# Mutating a nanobody against a putative pre-16S rRNA nuclease

The target, a bacterial putative pre-16S rRNA nuclease or one domain of it: MKYLGIDYGTRRLGLAVSGELDFSYPLAVIENTETLLSDIEKICKDNKIESIVIGESKDFAQNDNEIMTEVREFKAKLEESLGLPVHLHPEFLTSMEAERLQGSNSLNDASAAALILKSYLDTINNKNNNI

The starting nanobody: EVQLAESGGGLVEPGGSLRLSCAASGRTSGIAQLGWGRQAPGKQRELVATIFNDGSTQYVDSVKGRFTISRDNAKNTVYLQMNSLKPEDTAVYYCNAWVLRPGGLPGESWGQGTQVTVSS

A model of the two together, with the target as the first chain:
Amino acid sequence: MKYLGIDYGTRRLGLAVSGELDFSYPLAVIENTETLLSDIEKICKDNKIESIVIGESKDFAQNDNEIMTEVREFKAKLEESLGLPVHLHPEFLTSMEAERLQGSNSLNDASAAALILKSYLDTINNKNNNI
Amino acid sequence: EVQLAESGGGLVEPGGSLRLSCAASGRTSGIAQLGWGRQAPGKQRELVATIFNDGSTQYVDSVKGRFTISRDNAKNTVYLQMNSLKPEDTAVYYCNAWVLRPGGLPGESWGQGTQVTVSS
Repeated sequence: MKYLGIDYGTRRLGLAVSGELDFSYPLAVIENTETLLSDIEKICKDNKIESIVIGESKDFAQNDNEIMTEVREFKAKLEESLGLPVHLHPEFLTSMEAERLQGSNSLNDASAAALILKSYLDTINNKNNNI
Repeated sequence: EVQLAESGGGLVEPGGSLRLSCAASGRTSGIAQLGWGRQAPGKQRELVATIFNDGSTQYVDSVKGRFTISRDNAKNTVYLQMNSLKPEDTAVYYCNAWVLRPGGLPGESWGQGTQVTVSS
């Protein structure tokens, strides 16, 4: 199954894709504009995406509900428009957002999306093996 | 542009070990992921291990537990420690860098390759 990973931001989205053998790769950074939904639809079509993973963010500790409201609305729009499964992956994103915001690594948004996607794929692979 | 230089390949008996090294130079600030791929005779080149800037790793199943990827950020160097080598590991091993460009598609950089031969 081919996945798109998304690091959702109010101004920009980092994007990642799963490759063969479930390796995760940074893909692109795109702007969060009025065309966002059609931009994602094109990317999903061009890369033959079958499922989407969106990170949950805590980069606005006092405003976490505001960005997550936006993320959940975006998730619903993607599900409706694309008919693809969309998953939220909360815990890895919190750690990655803190590192990105602190500037401790020169990671860009696409690299953060790839780590979100890697964390999700690791989780579902362990779940399938452990039970 | 990123330049990649591999070393450490050679001939080894089954069960033996080798350590590959790859030095990255040039415009290394855009590197989001370093890795190793290999190409056996008559096969497509495949990635076998990658390492993210935060040290997280990914491996193909056929090398898990036998190969370890690591990096030394001070030297801009990535390593592949290969243990318990098997004849099927015989290939040209290539260093790989996954490079992000502002406003562009991701680009891969590959090294020239180093031969690893595992035979009795």

The site combined a loop and strand region of the target, from Leu21 to Val29, with a helical face running from Ser106 to Lys118. The nanobody's framework residues Leu47 and Val60 met Tyr25, Leu21 and Phe23. Its CDR2 reached Phe23 and the helix, while CDR3 lay along Tyr25, Pro26 and Leu27.

Every structure and binding effect described here was predicted by computation, and none was measured. Each round mutated the parent, meaning the best design up to that point. Numbering is sequential along each chain, and mutations are always in the nanobody.

## Ala32Phe and Pro106Leu

Ala32 in CDR1 grazed the target's Pro26 and Ser111, and Pro106 in CDR3 rested on Leu27. Replacing both was expected to reduce affinity sharply. No reliable complex emerged, so crowding by the new ring at 32 was only a possibility.

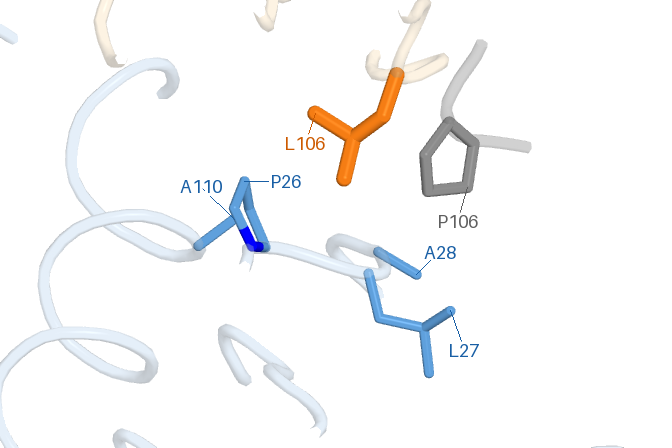
Pro106Leu, with the old side chain in gray, the new one in orange and the target's Pro26, Leu27, Ala28 and Ala110 in blue. Only one of the repeated predictions is pictured each time, with dashes for its possible hydrogen bonds; the text goes by what most predictions agree on, which may be fewer bonds.

## Ala32Thr and Phe52Ile

Ala32 lay at the edge of contact, while Phe52 in CDR2 covered the target's Ala114, Leu115 and Lys118. The variant scored far below the parent and could not be placed with confidence. Isoleucine may have covered the helix less well than a flat ring, though Thr32 could also have been responsible.

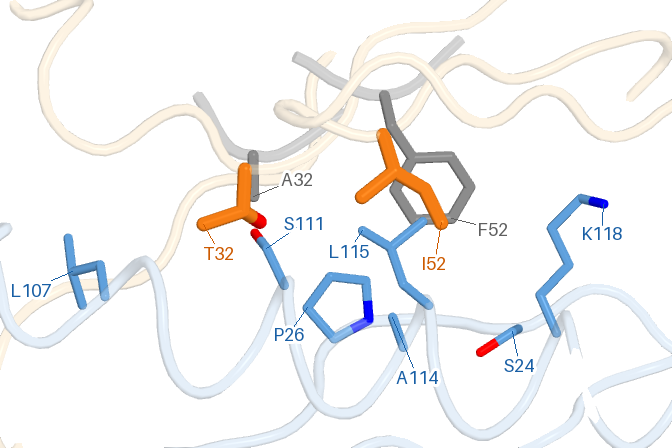
Phe52Ile and Ala32Thr, with target residues including Pro26, Ser111, Ala114, Leu115 and Lys118.

## Gln58Tyr

Gln58 in CDR2 lay against the target's Phe23, Ser24 and Lys118 and hydrogen-bonded to the Ser24 backbone. This single mutation was computed to be highly unfavorable, leaving no dependable pose. A rigid ring probably could not reproduce the fit and bonding of the slender amide.

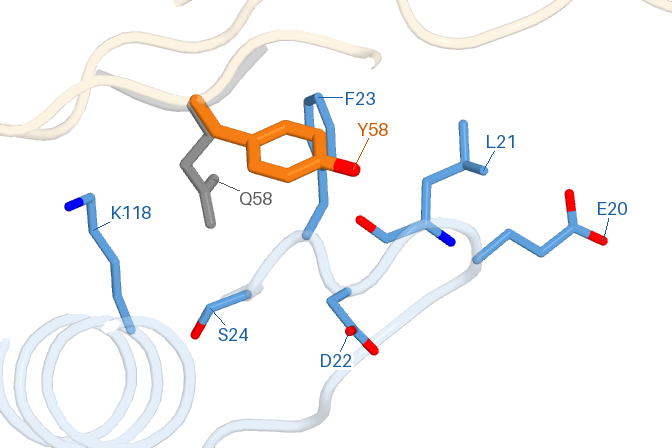
Gln58Tyr laid onto the parent's pose, near the target's Phe23, Ser24 and Lys118.

## Gln33Val and Leu34Met

Gln33 in CDR1 also hydrogen-bonded to the target's Ser24 backbone, while Leu34 had no lasting contact. Predicted binding was greatly reduced, and the complex was too uncertain to interpret. Valine cannot make that side-chain bond, but its shorter, branched shape could equally have mattered.

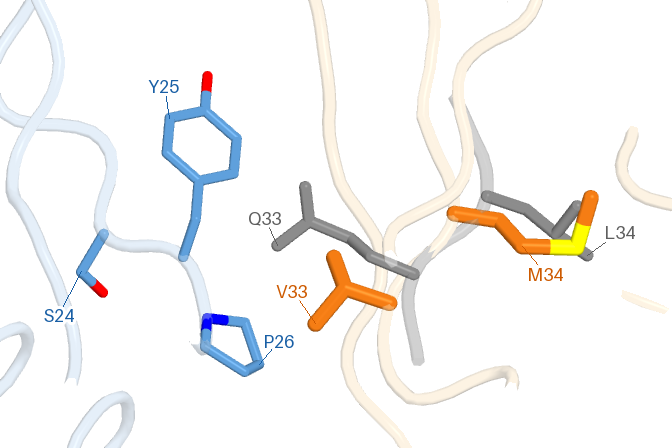
Gln33Val and Leu34Met, with the target's Ser24, Tyr25 and Pro26.

## Gln58Glu and Tyr59Val

Gln58 held its bond to the target's Ser24, and neighboring Tyr59 only brushed Phe23. The pair scored far below the parent, with no trustworthy binding mode. Glutamate keeps glutamine's shape but is charged and cannot donate a hydrogen bond, which may have hurt here. The effect of Val59 was not separated.

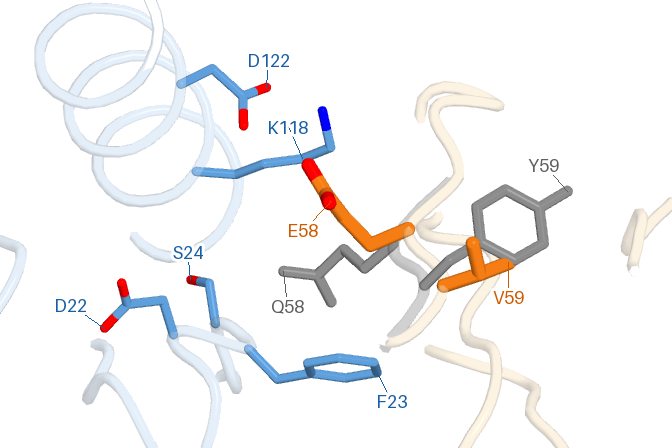
Gln58Glu and Tyr59Val laid onto the parent's pose, near the target's Asp22, Phe23, Ser24 and Lys118.

## Asp54Asn and Pro106Phe

Asp54 in CDR2 touched the target's Leu115, and Pro106 touched Leu27. Together the mutations were expected to enhance affinity, and the variant became the parent.

Asn54 stayed on Leu115, but the pose shifted. Phe106 spread across Pro26, Leu27, Ala28, Leu107 and Ala110 and formed a backbone-to-backbone hydrogen bond with Leu27. The nanobody's Gly104 made a similar bond with Val29, its Leu100 moved from Pro26 to Ser106, and its Trp98 lost a hydrogen bond to Pro26.

The ring plausibly filled a hydrophobic patch between strand and helix, and removing proline freed a backbone NH for bonding. Neither mutation was tested alone.

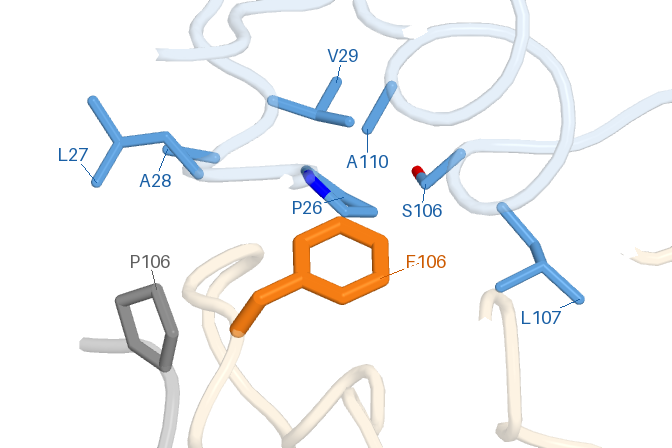
Pro106Phe among the target's Pro26, Leu27, Ala28, Leu107 and Ala110.

## Gln58Tyr and Phe106Ile

Gln58 still bonded to the target's Ser24, and Phe106 spanned the patch from Pro26 to Ala110. Predicted binding was severely reduced, and no convincing pose remained. Gln58Tyr had done as much alone in the earlier parent, so this round said little about isoleucine.

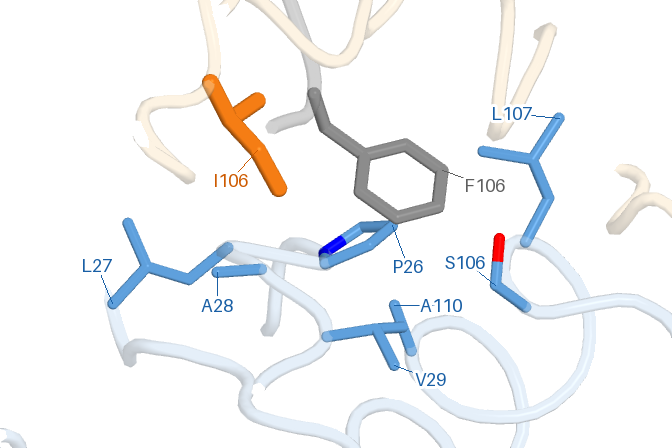
Phe106Ile, with target residues including Pro26, Leu27, Leu107 and Ala110.

## Ala32Val and Asn54Met

In the shifted pose, Ala32 sat on the target's Leu107, and Asn54 on Leu115. The combination was computed to be unfavorable. Val32 met Pro26 and Ser111 instead, Met54 turned toward the target's Arg100 and Leu101, and the nanobody's Gln33 lost its Ser24 bond. The larger side chains may have nudged the loops out of position.

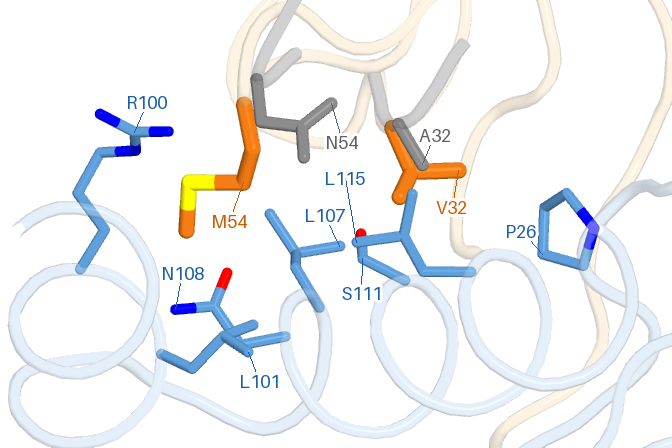
Asn54Met and Ala32Val, with the target's Pro26, Arg100, Leu101, Leu107, Ser111 and Leu115.

## Gln33Leu

Gln33 contributed a hydrogen bond to the target's Ser24 backbone. The leucine variant scored above the parent and replaced it. Leu33 nestled against Tyr25 and Pro26, and the nanobody's Ser56 regained contact with Lys118.

Nonpolar contact with two rings apparently outweighed the lost bond. The earlier Val33 may have been too short to do the same, although it had been tested in a different parent and with a second mutation.

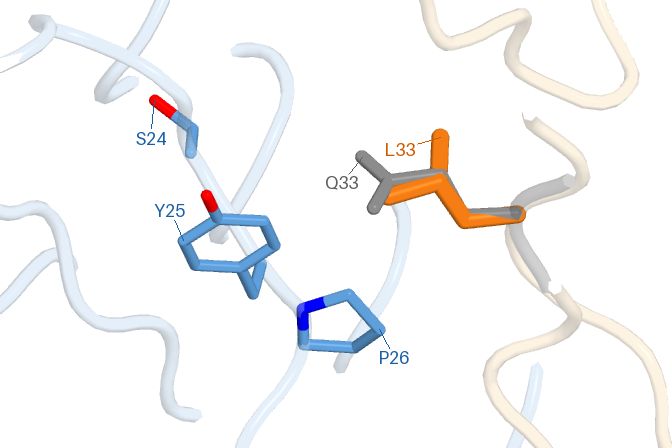
Gln33Leu beside the target's Ser24, Tyr25 and Pro26.

## Leu34Met and Ser56Thr

Leu34 had no persistent contact with the target, while Ser56 in CDR2 leaned on Lys118. Predicted binding was improved, and both mutations were carried forward. Thr56 touched Leu115 as well as Lys118, while the nanobody's Asn54 let go of Leu115. Threonine's extra methyl group likely suited this partly nonpolar surface, though Met34, still without steady contact, could have helped indirectly.

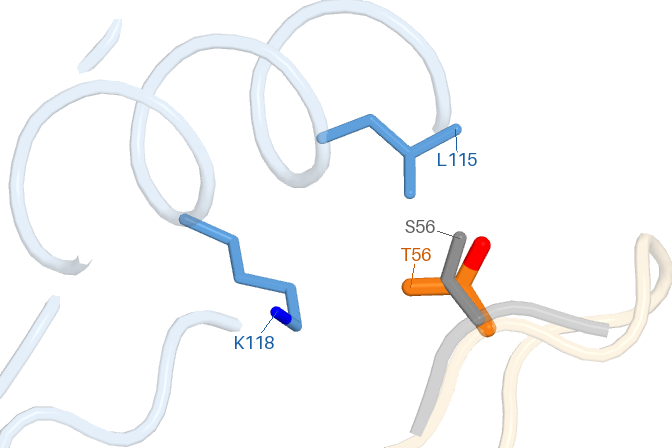
Ser56Thr next to the target's Leu115 and Lys118.

## Thr56Tyr and Phe106Ile

Thr56 bridged the target's Leu115 and Lys118, and Phe106 now covered Pro26, Leu27, Leu107 and Ala110. These mutations were expected to reduce affinity. Tyr56 lost Lys118, and Ile106 kept the Leu27 backbone bond but lost Leu107. The nanobody's Ala32 also left Leu107, gaining contact with Pro26 and a backbone hydrogen bond to Ser111. Poorer coverage of the helix at either mutated position could explain the decline.

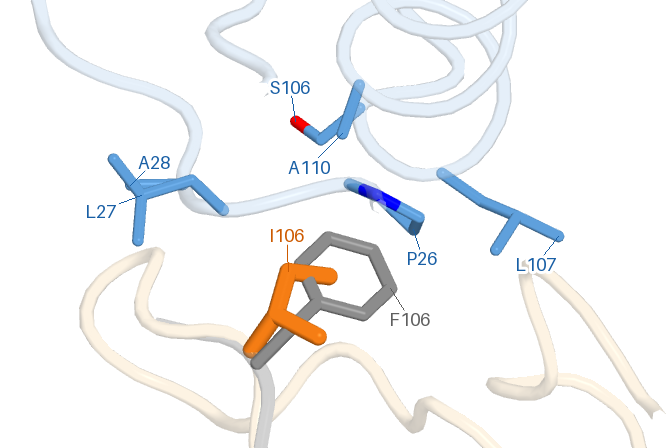
Phe106Ile, with the target's Pro26, Leu27, Ala28, Ser106, Leu107 and Ala110.

## Thr57Gln and Gly104Glu

Thr57 scarcely reached the target's Lys118, and Gly104 in CDR3 bonded to Val29 backbone to backbone. Predicted binding was essentially unchanged, so the parent was kept. Gln57 remained peripheral. Glu104 preserved the backbone bond, added contact with Val29 and hydrogen-bonded to the target's Ser106. The nanobody's Leu100 lost contact with Leu107, possibly offsetting these gains.

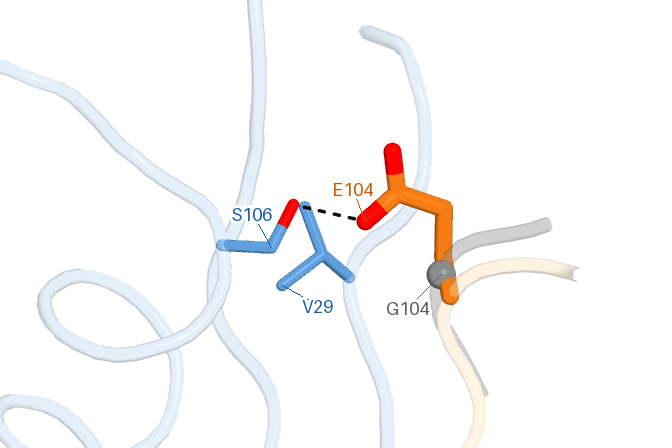
Gly104Glu near the target's Val29 and Ser106.

## Gly104Glu

Gly104 engaged the target's Val29 through its backbone alone. By itself, the mutation scored about level with the parent and was not retained. Glu104 made the same added contacts with Val29 and Ser106, this time with no loss elsewhere. The new hydrogen bond may only have repaid the cost of drawing a carboxylate away from water.

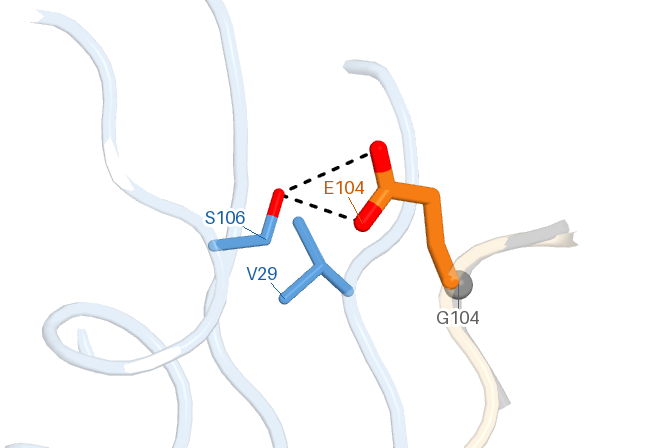
Gly104Glu as a single mutation, with the target's Val29 and Ser106.

## Gly30Ser and Gly104Glu

Gly30 in CDR1 skimmed the target's Leu107, and Gly104 paired with Val29. The combination was computed to be roughly neutral, and the parent stayed. Ser30 came no closer to a firm contact, Glu104 repeated its interactions, and the nanobody's Leu100 again left Leu107. Position 30 seemed too peripheral for a small substitution to matter.

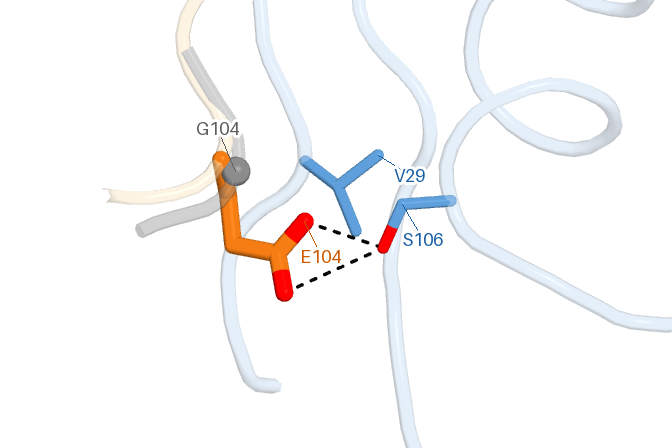
Gly104Glu from the variant with Gly30Ser, beside the target's Val29 and Ser106.

## Tyr59Ile and Phe106Asp

Tyr59 lay at the margin of the target's Phe23, while Phe106 occupied the hydrophobic patch and bonded to Leu27. The variant scored below the parent. Ile59 stayed marginal, but Asp106 kept no steady contact at all. Although the nanobody's Leu47 gained Tyr25, its Ala32, Trp98 and Leu100 lost Leu107, Pro26 and Ser106, respectively. A short, charged side chain probably favored water over the patch, loosening CDR3.

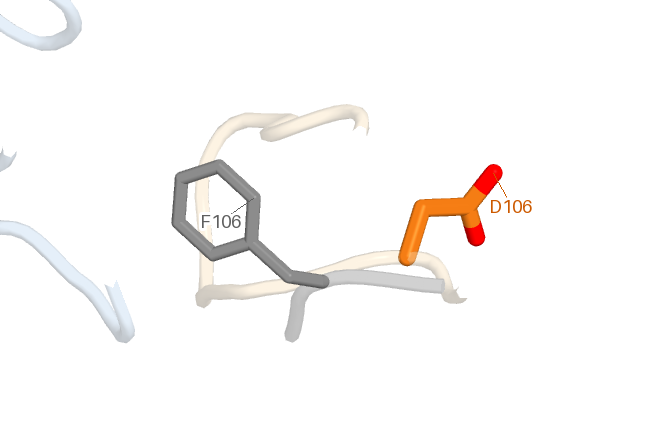
Phe106Asp, with the parent laid onto the new pose and no target residue close enough to draw.

## Ala32Leu and Gln58Asn

Ala32 rested on the target's Leu107, and Gln58 touched Phe23, Ser24 and Lys118. The pair was expected to reduce affinity greatly. Leu32 moved to Pro26 and Ser111, as valine had, and the nanobody's Leu47 picked up Tyr25. Asn58 retained Phe23 and Lys118 but lost Ser24 and the hydrogen bond. The amide, one carbon shorter, probably could not reach, and bulk at 32 may have added to the loss.

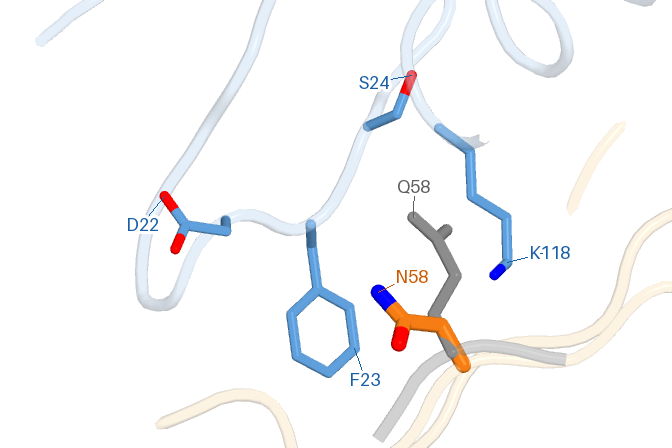
Gln58Asn, with the target's Asp22, Phe23, Ser24 and Lys118.

## Ile31Val and Trp98Phe

Ile31 made only glancing contact with the target's Leu107, and Trp98 in CDR3 lay on Tyr25 and Pro26. Predicted binding was about unchanged, and neither mutation was adopted. Both new residues reproduced the old contacts. With the Trp98 hydrogen bond already gone in this pose, a smaller aromatic ring appeared sufficient.

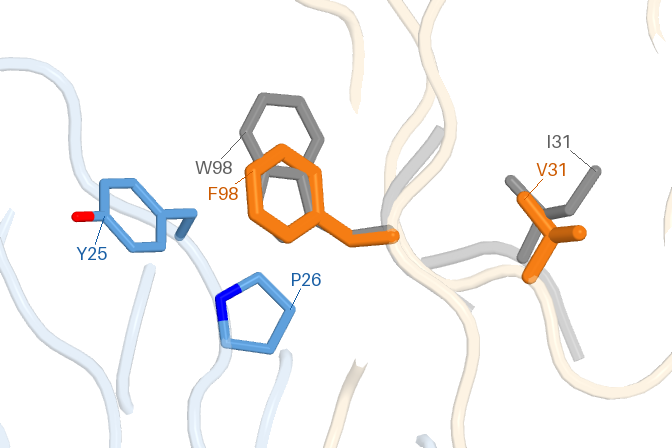
Trp98Phe and Ile31Val, with the target's Tyr25 and Pro26.

## Leu100Trp and Gly104Phe

The nanobody's Leu100 touched the target's Ser106 and Leu107, and Gly104 bonded to Val29. The two aromatic substitutions were computed to be unfavorable. Trp100 kept Ser106 but exchanged Leu107 for Val29, while Phe104 retained the backbone bond and lay against Val29 and Ile30. The added contacts may not have compensated for leaving Leu107, or the two rings may have crowded the loop.

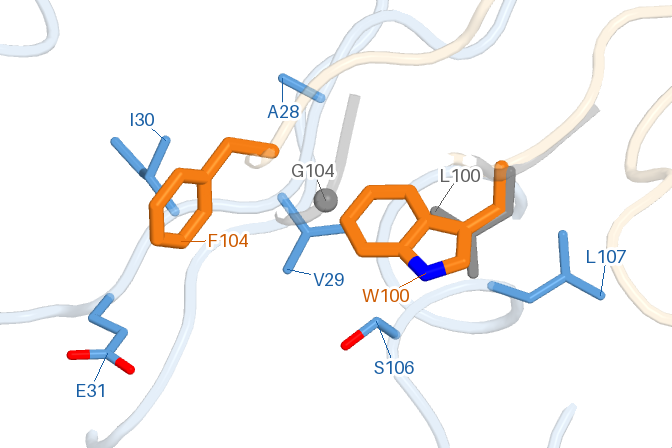
Gly104Phe and Leu100Trp, with the target's Val29, Ile30, Ser106 and Leu107.

## The final design

The best design was the parent established by Leu34Met and Ser56Thr, which also carried Asp54Asn, Pro106Phe and Gln33Leu. It scored far above the starting nanobody, and its predicted interface was of moderate confidence.

Its sequence: EVQLAESGGGLVEPGGSLRLSCAASGRTSGIALMGWGRQAPGKQRELVATIFNNGTTQYVDSVKGRFTISRDNAKNTVYLQMNSLKPEDTAVYYCNAWVLRPGGLFGESWGQGTQVTVSS

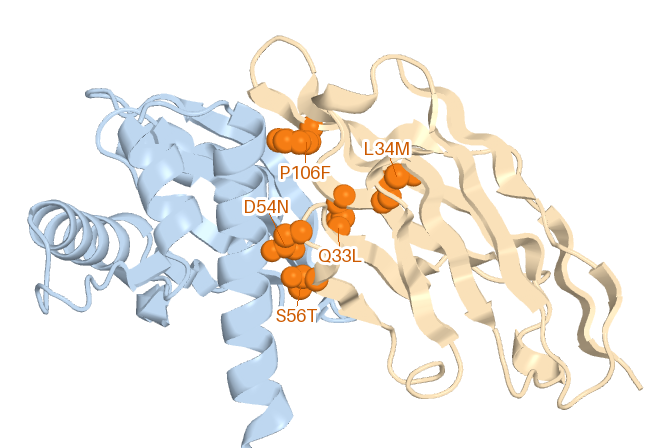
The final complex, with the target in pale blue, the nanobody in pale orange and the side chains that differ from the start as orange spheres.

## What this target wants from a binder

The predictions favored hydrophobic coverage of the target's strand and helix, secured by hydrogen bonds to its backbone. Phenylalanine at nanobody position 106 reached Pro26, Leu27, Leu107 and Ala110, while the backbone at 104 and 106 paired with Val29 and Leu27. The target's Tyr25 and Pro26 suited leucine at 33 and an aromatic ring at 98. Glutamine at 58 appeared to have the length and polarity needed for the Ser24 backbone, and every variant that replaced it scored far lower.

On the helix, the favored design placed Ala32 and Leu100 against Leu107, Phe52 against Ala114 and Leu115, and a compact Thr56 against Leu115 and Lys118. The nanobody's Leu47, Thr50 and Val60 covered the target's Phe23 but were never varied.

The predictions argued against enlarging Ala32, replacing Phe52, putting a charge or an aliphatic side chain at 106, and adding large rings at 56, 100 or 104, although all of that evidence came from paired mutations. The substitutions tried at peripheral positions 30, 31 and 57 appeared to offer little, and Glu104 showed that an extra hydrogen bond did not necessarily improve predicted binding.